Client: The target is a DUF6922 domain-containing protein from Bacteroidota, possibly just one domain of it: MKNKDENSKKDIQEEKLSPDISLLRSAVFWDTDINKIDWQKQKRAVIQRVFERGNDFERDVITHFYGSETINRILNEL

The starting binder is an antibody Fv: VH: QVQLVQSGSEVKKPGASVTVSCKASGYTFTDKEMHWVRQAPGQGLEWIGWILPINGKTNYGQKFEDRVSMTRETSISTAYMELRSLRSDDTAVYYCLTFAYIGGEYAYYWGQGTLVTVSS VL: DIQMTQSPSTLSASVGDRVTITCRASQTIEGYLAWYQQKPGKAPNILIYKASTLKNGVPARFSGGGSGTEFTLTISGLQPDDFATYYCQQSYDARLTFGQGTKVEIK

Predicted complex (target, then binder):
């Protein structure tokens, strides 16, 4: 019964460091190494780029990552 | 459960305009773009364009750029597609569709279709 | 735009046959391809997404293959319910495009 060790293995399951980049084409981020994006500090630029140039998979992936409220707020500010 | 319900069939004369509506439920309307596709009788599927409901931005197929307008009313989760200067070869079933992840699966969810008939 | 070309346009087959439909893209779409079945008077129903992933509820006799520019839909042991028109669709680009369709009809 080790998949829920609560002290050292308590996953921070609410916050991931990055989205599932296997569903993100490098072509959307051609000017940036996708493995070096700071997903929290650069969230506005990422959201703008994906909603301007991304496909349906990419928009879904980042919406799940950032959450609908954040997506809507940022897209309405643009 | 994602559901797209479209307005009823239309009969139009050449030169007129038509507007088809698509009411969405089962997801957050402003999170997903809405695509429009048509199918003429006995023909394949033809992409018309899409709208992003949160800000109203659109992207139209080149064939339709000067005749199509896509809008939405977010308060009632409804997208609209207007096609102007109708001609007989615009006779088709018009579909709205959106992309969603449900039950561990990706899919495009389609409206039931709206037949637009353009004849003298 | 990314052009999608299906072959054949029409396919005559018998119940129990193995049939294969081909879809070719004008540029790489990696694995961003879906297959649809459409029956008269109805919207297309998705069978396969991401080239090879069978949607839940779709019979196991349907399978998808390929990547890059060349893709196949295979029906192993054709059933009466499978006589329909089949379309491929790319979603690699935001501007969706479809193959012209393949009608599978009774021989």
């Amino acid at each position: 019964m080790k998949n829920k060790d609560e002290n050292s293995k308590k996953d921070i399951q609410e916050e991931k460091l990055s989205p599932d980049i296997s569903l993100l084409r490098s072509a959307v981020f051609w000017d940036t190494d996708i493995n070096k994006i700071d997903w929290q500090k650069q969230k506005r630029a990422v959201i703008q780029r994906v909603f301007e140039r991304g496909n349906d998979f990419e928009r879904d992936v980042i919406t799940h990552f950032y959450g609908s409220e954040t997506i809507n707020r940022i897209l309405n500010e643009l | 459960q994602v559901q797209l319900v479209q307005s009823g069939s239309e009969v139009k004369k050449p030169g007129a305009s038509v507007t088809v509506s698509c009411k969405a439920s089962g997801y957050t309307f402003t999170d997903k773009e809405m695509h429009w596709v048509r199918q003429a009788p006995g023909q394949g599927l033809e992409w018309i364009g899409w709208i992003l409901p949160i800000n109203g931005k659109t992207n139209y197929g080149q064939k339709f750029e000067d005749r199509v307008s896509m809008t939405r009313e977010t308060s009632i989760s409804t997208a609209y597609m207007e096609l102007r200067s109708l001609r007989s070869d615009d006779t088709a079933v018009y579909y709205c569709l959106t992309f969603a992840y449900i039950g561990g699966e990706y899919a495009y969810y389609w409206g039931q279709g709206t037949l637009v008939t353009v004849s003298s | 735009d990314i052009q999608m070309t299906q072959s054949p346009s029409t396919l005559s087959a018998s119940v129990g046959d193995r049939v294969t439909i081909t879809c070719r893209a004008s540029q790489t779409i990696e694995g961003y391809l879906a297959w649809y079945q459409q029956k008269p008077g109805k919207a297309p129903n998705i069978l396969i997404y991401k080239a090879s992933t069978l949607k839940n509820g779709v019979p196991a006799r349907f399978s998808g293959g390929g990547s890059g520019t060349e893709f196949t839909l295979t029906i192993s042991g054709l059933q009466p319910d499978d006589f329909a028109t089949y379309y491929c669709q790319q979603s690699y680009d935001a501007r969706l495009t479809f193959g012209q369709g393949t009608k599978v009809e009774i021989k």

Where do they meet?

Consultant: At a mostly helical site. The heavy chain (HC) covers target residues Asp56, Phe57, Arg59 and Asp60 and reaches along to Leu75 and Asn76, while the light chain (LC) meets Arg25, Asn55 and Phe57. Numbering is sequential along each chain, and residues without HC or LC belong to the target. All structures and effects here come from comparing computer predictions, with nothing measured.

Client: Each trial is compared with the parent, the best design so far. What does LC S91P do?

Consultant: It is predicted to weaken binding. LC Ser91, in CDR-L3, hydrogen-bonds to Asn55 through its backbone, which proline may distort. The variant cannot be placed reliably, so that remains an inference.

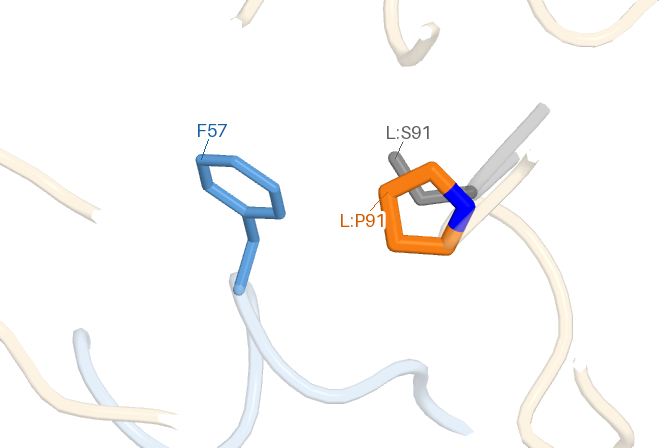
LC S91P near target Phe57, with the old side chain gray, the new one orange and target residues blue. In every panel, a dashed line is a polar contact in that particular model; the description keeps to bonds found in a majority of the models.

Client: And HC Y101F, in CDR-H3?

Consultant: Predicted binding is essentially unchanged. The tyrosine rests against His64, whereas phenylalanine only grazes Asp60. Neither the hydroxyl nor that packing seems to contribute much.

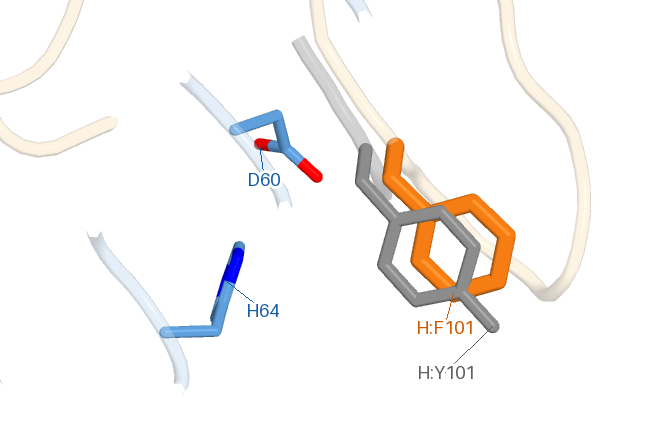
HC Y101F with target Asp60 and His64.

Client: What about HC K57Q/F99S/Y106D?

Consultant: The combination is predicted to impair binding severely, leaving no trustworthy pose. HC Lys57 hardly reaches Glu52, but in CDR-H3, HC Phe99 and HC Tyr106 both lie against Phe57 and Asp60. Removing those rings and adding an acid near Asp60 could be costly, though the mutations cannot be judged separately.

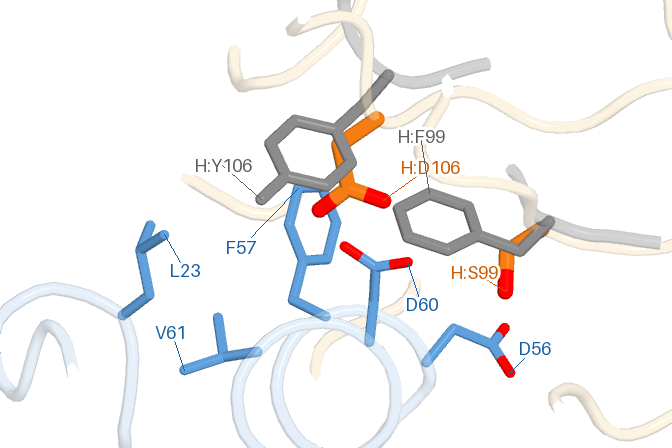
HC F99S/Y106D laid onto the parent's pose, with target Leu23, Asp56, Phe57, Asp60 and Val61.

Client: How does HC L52N fare?

Consultant: It makes little difference to predicted binding. This CDR-H2 leucine packs against Phe51, while asparagine merely brushes Phe51 and Leu75. HC Ile54 also loses Asn76, and HC Tyr101 loses His64. Apparently these contacts can loosen at little cost.

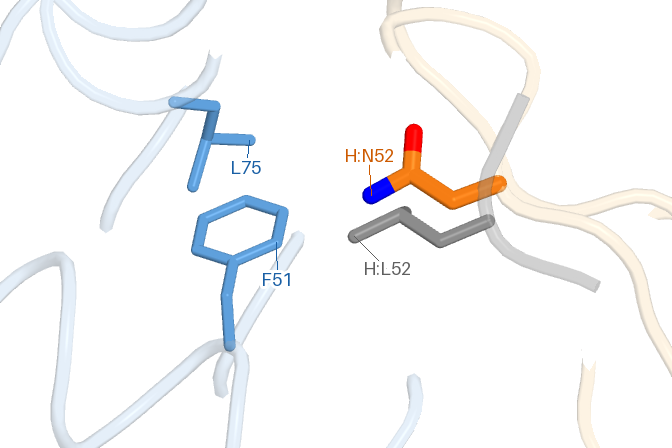
HC L52N with target Phe51 and Leu75.

Client: And HC D31E, in CDR-H1?

Consultant: Binding is predicted to stay about the same. Glutamate keeps the aspartate's hydrogen bond to Ser68, and its longer side chain adds packing against Thr63 and Ser68 without evident benefit.

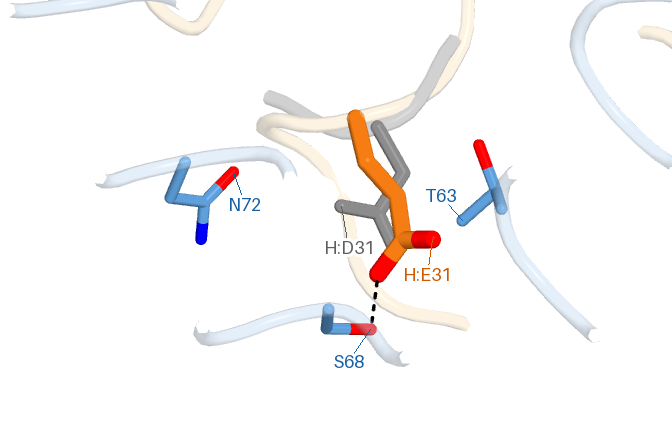
HC D31E with target Thr63, Ser68 and Asn72.

Client: What happens with HC I54T/Y106I and LC S91V together?

Consultant: They are predicted to weaken binding greatly. In the parent, HC Ile54 sits against Asn72, Leu75 and Asn76, HC Tyr106 covers Phe57 and Asp60, and LC Ser91 bonds to Asn55. Smaller heavy-chain side chains may leave gaps, but the variant's position is uncertain and no single mutation can be blamed.

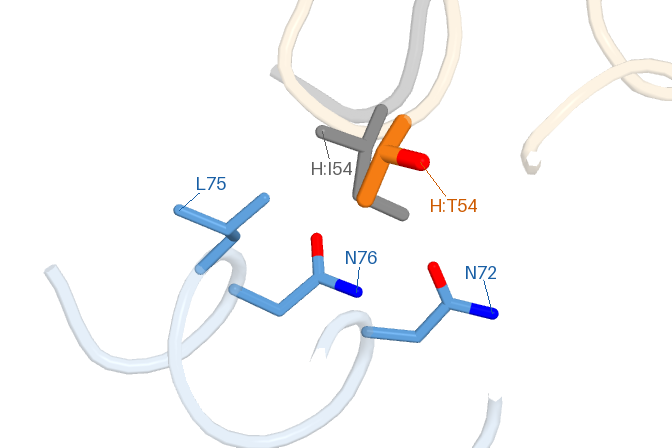
HC I54T laid onto the parent's pose, with target Asn72, Leu75 and Asn76.

Client: What does HC T30I do?

Consultant: The predicted effect is neutral. Threonine and isoleucine both just skim Asn72 from CDR-H1, so the added hydrophobic surface probably finds little to cover.

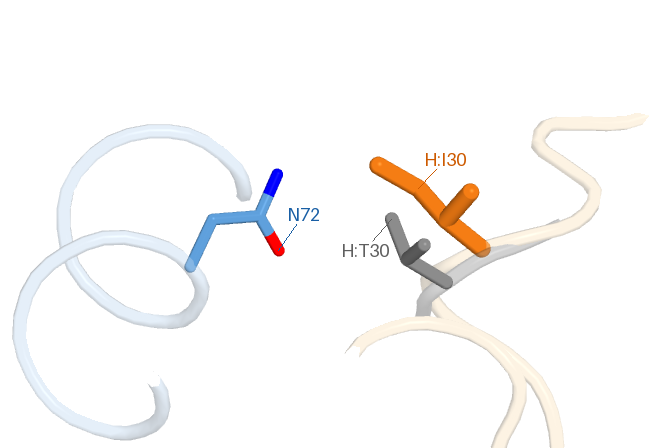
HC T30I with target Asn72.

Client: And HC I54G/F99P/Y108F?

Consultant: That set is predicted to impair binding, and it yields no dependable pose. Glycine removes the side chain facing Leu75, proline replaces the ring over Asp56, Phe57 and Asp60, and phenylalanine lacks the hydroxyl that HC Tyr108 offers Asp56. Any of these might contribute.

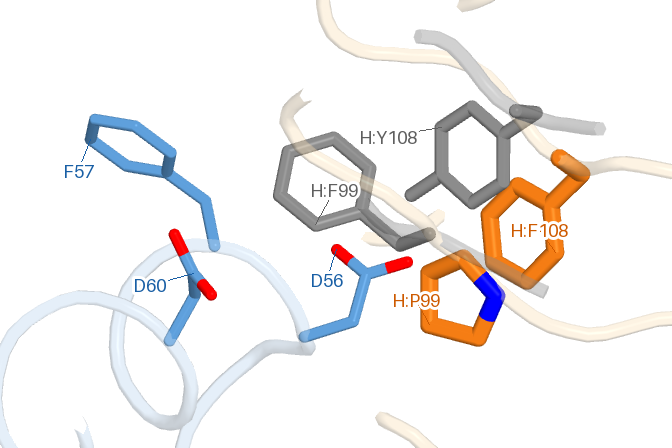
HC F99P/Y108F with target Asp56, Phe57 and Asp60.

Client: How about HC N55V, in CDR-H2?

Consultant: It is predicted to strengthen binding. Asparagine scarcely reaches Leu75, whereas valine packs against it. A small nonpolar side chain plausibly suits that leucine better than a polar amide does. This variant becomes the parent.

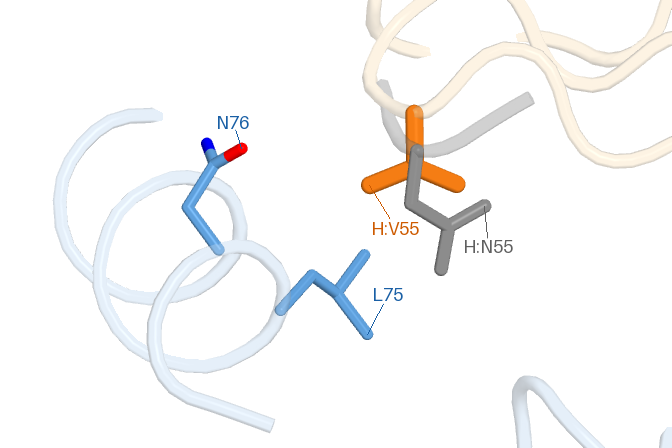
HC N55V with target Leu75 and Asn76.

Client: What does HC E33D/I54L/F99P do?

Consultant: It is predicted to weaken binding sharply. HC Glu33 forms a salt bridge with Arg59 while lying near the like charge of Asp56, and aspartate keeps that charge with less reach. The side chain against Asn72 also changes shape, and the ring over Phe57 goes. With no credible pose, the cause stays open.

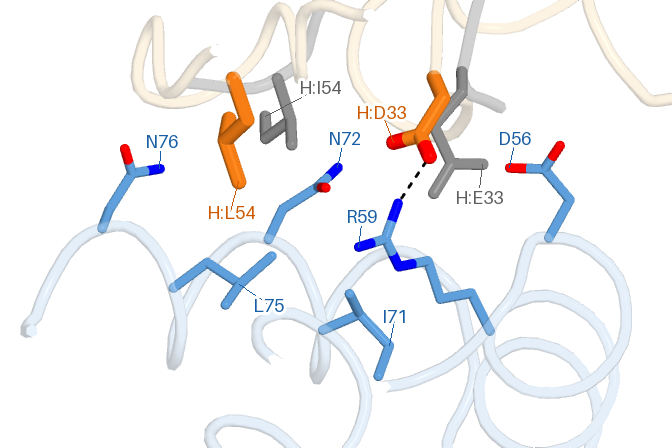
HC E33D/I54L with target Asp56, Arg59, Ile71, Asn72, Leu75 and Asn76.

Client: And HC E33F, in CDR-H1?

Consultant: This one is predicted to improve binding greatly. Phenylalanine gives up the salt bridge but still packs against Arg59, and it puts no negative charge beside Asp56. That relief probably outweighs the lost ion pair.

Neighbouring contacts shift too. HC Asp31 now packs against Ile71 and Asn72 and hydrogen-bonds to the latter, while HC Ile54 leaves Asn72 and HC Val55 leaves Leu75. The new parent carries HC E33F/N55V.

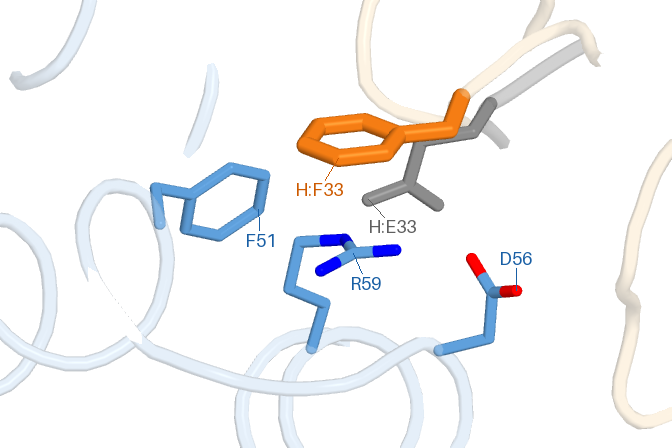
HC E33F with target Phe51, Asp56 and Arg59.

Client: What about HC T28K?

Consultant: Binding is predicted to weaken. Both residues rest on Ser68, so the direct contact explains little. However, HC Asp31 loses Ile71 and Asn72, while HC Ile54 regains Asn72 and HC Val55 regains Leu75. The long lysine may nudge CDR-H1 out of a better fit.

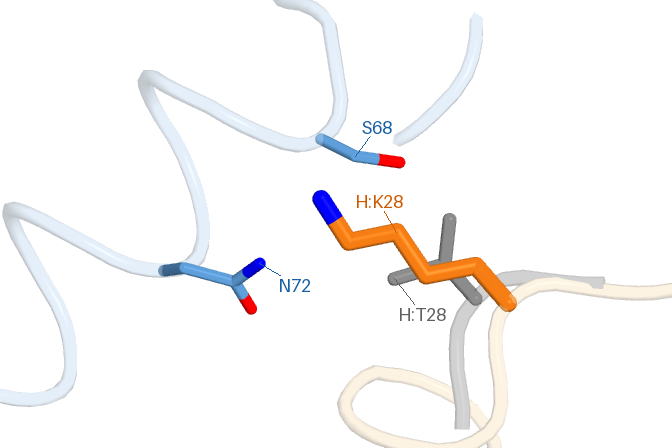
HC T28K with target Ser68 and Asn72.

Client: And HC Y108K?

Consultant: It is predicted to impair binding heavily. The CDR-H3 tyrosine both packs against Asp56 and hydrogen-bonds to it. Lysine offers an opposite charge, but the variant finds no reliable pose. A flexible chain presumably cannot replace a rigid ring that holds its hydroxyl in place.

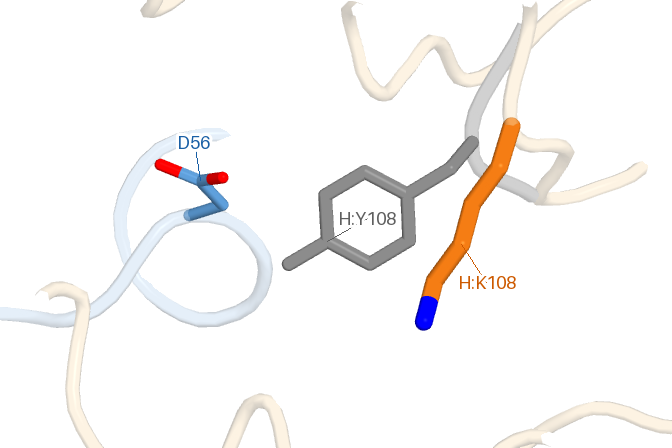
HC Y108K with target Asp56.

Client: How does HC F33D compare?

Consultant: It is predicted to weaken binding substantially. Aspartate trades the ring's packing on Arg59 for a salt bridge and brings negative charge back beside Asp56. HC Asp31 also loses Ile71 and Asn72. Both acids fare much worse than phenylalanine here, suggesting that pairing with Arg59 does not repay the repulsion and poorer fit.

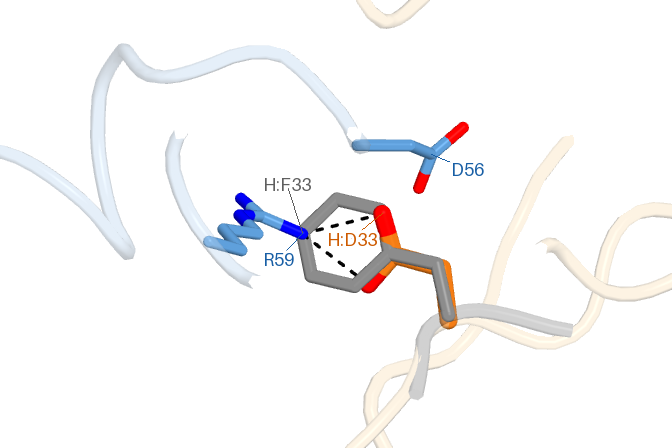
HC F33D with target Asp56 and Arg59, the parent laid onto the variant's pose.

Client: What does HC I54Y do?

Consultant: The mutation is predicted to impair binding markedly. Isoleucine lies against Leu75 and Asn76, while tyrosine keeps Asn76 but swaps Leu75 for Asn72. HC Asp31 gains Thr63 and stops packing against Ile71 and Asn72. The ring may be too bulky, giving up a hydrophobic partner and displacing its neighbour.

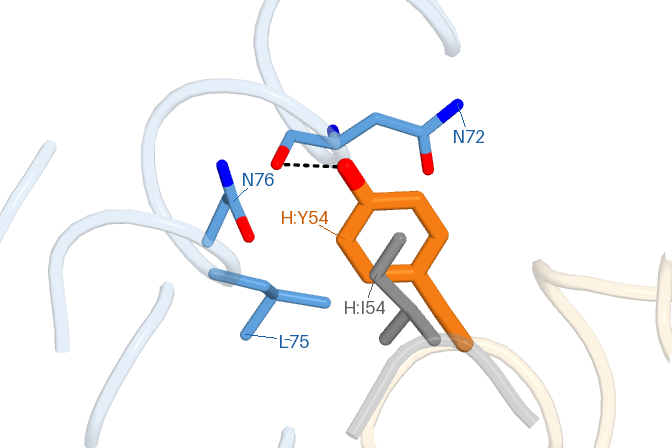
HC I54Y with target Asn72, Leu75 and Asn76.

Client: And HC L52F/Y108F with LC Y32F?

Consultant: Together they are predicted to weaken binding by a wide margin. HC Phe52 adds Leu75 to the contact with Phe51. The other rings keep their packing, but without hydroxyls, HC Phe108 cannot hydrogen-bond to Asp56, nor LC Phe32, in CDR-L1, to the backbone of Leu23.

HC Asp31 again shifts its packing from Ile71 and Asn72 to Thr63, and HC Ile54 picks up Asn72. The missing bonds are plausible causes, but so is the added bulk in CDR-H2.

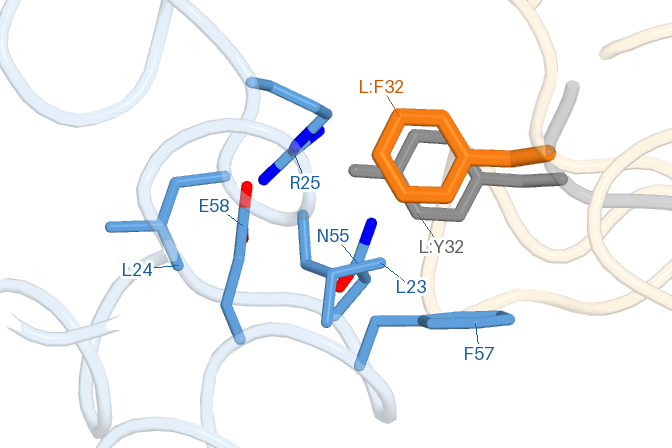
LC Y32F with target Leu23, Leu24, Arg25, Asn55, Phe57 and Glu58.

Client: What about HC Y101R/Y106W with LC A94D?

Consultant: That combination is predicted to strengthen binding, and it is carried forward. HC Tyr101 only grazes Asp60 and His64, whereas arginine packs against both, forming a salt bridge with Asp60 and a hydrogen bond to His64. HC Trp106 keeps the tyrosine's packing on Leu23 and Phe57 and adds a hydrogen bond to Asp60. In CDR-L3, LC Ala94 brushes Gly54, Asn55 and Arg59, and aspartate brushes just Arg59.

Meanwhile, HC Ile54 loses Asn76, and the hydrogen bonds from LC Tyr32 to Leu23 and LC Ser91 to Asn55 disappear. Better partners for Asp60 may explain the gain, but no mutation is isolated.

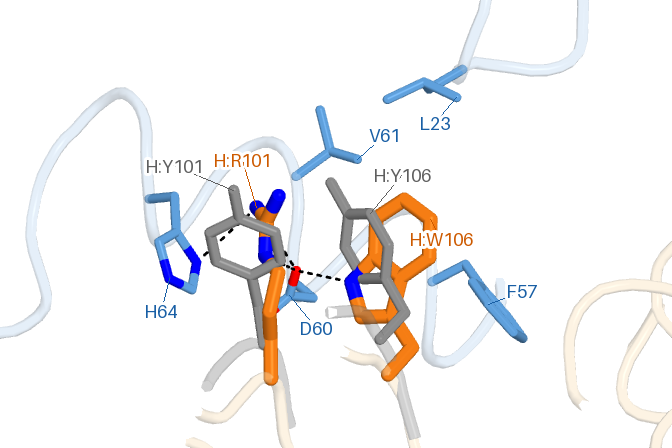
HC Y101R/Y106W with target Leu23, Phe57, Asp60, Val61 and His64.

Client: Which design comes out best overall?

Consultant: The one with HC E33F/N55V/Y101R/Y106W and LC A94D. It is predicted to bind far more strongly than the start, and its interface is modelled with confidence.

Its sequence is: VH: QVQLVQSGSEVKKPGASVTVSCKASGYTFTDKFMHWVRQAPGQGLEWIGWILPIVGKTNYGQKFEDRVSMTRETSISTAYMELRSLRSDDTAVYYCLTFARIGGEWAYYWGQGTLVTVSS VL: DIQMTQSPSTLSASVGDRVTITCRASQTIEGYLAWYQQKPGKAPNILIYKASTLKNGVPARFSGGGSGTEFTLTISGLQPDDFATYYCQQSYDDRLTFGQGTKVEIK

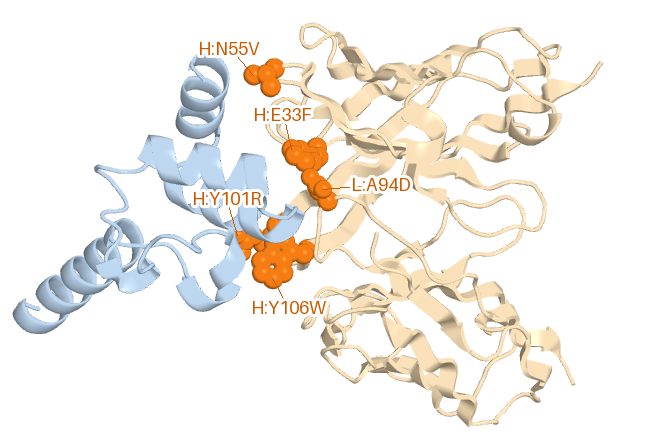
The whole final complex, with the target pale blue, the binder pale orange and side chains that differ from the start as orange spheres.

Client: So what does this target want from a binder?

Consultant: The predictions favor aromatic side chains around Asp56, Phe57 and Arg59. HC Phe33 lies against Arg59, and HC Tyr108 and HC His35 hydrogen-bond to Asp56. HC Phe99, HC Trp106 and LC Tyr32 gather on Phe57, though these positions change only in combinations, so their individual worth is uncertain. Asp60 appears to welcome a positive charge and hydrogen-bond donors, as HC Arg101 and HC Trp106 supply.

Near Leu75, the models prefer modest aliphatic side chains, HC Ile54 and HC Val55, although the valine's packing does not persist. HC Asp31 lying against Ile71 and Asn72 accompanies the stronger predicted binders. HC Thr30 and HC Leu52 each tolerate the single substitution tried.

The predictions argue against an acid at HC position 33, even with a salt bridge on offer. They also disfavor tyrosine at HC 54, lysine at HC 28 or 108, proline at LC 91, and combinations that strip rings from CDR-H3.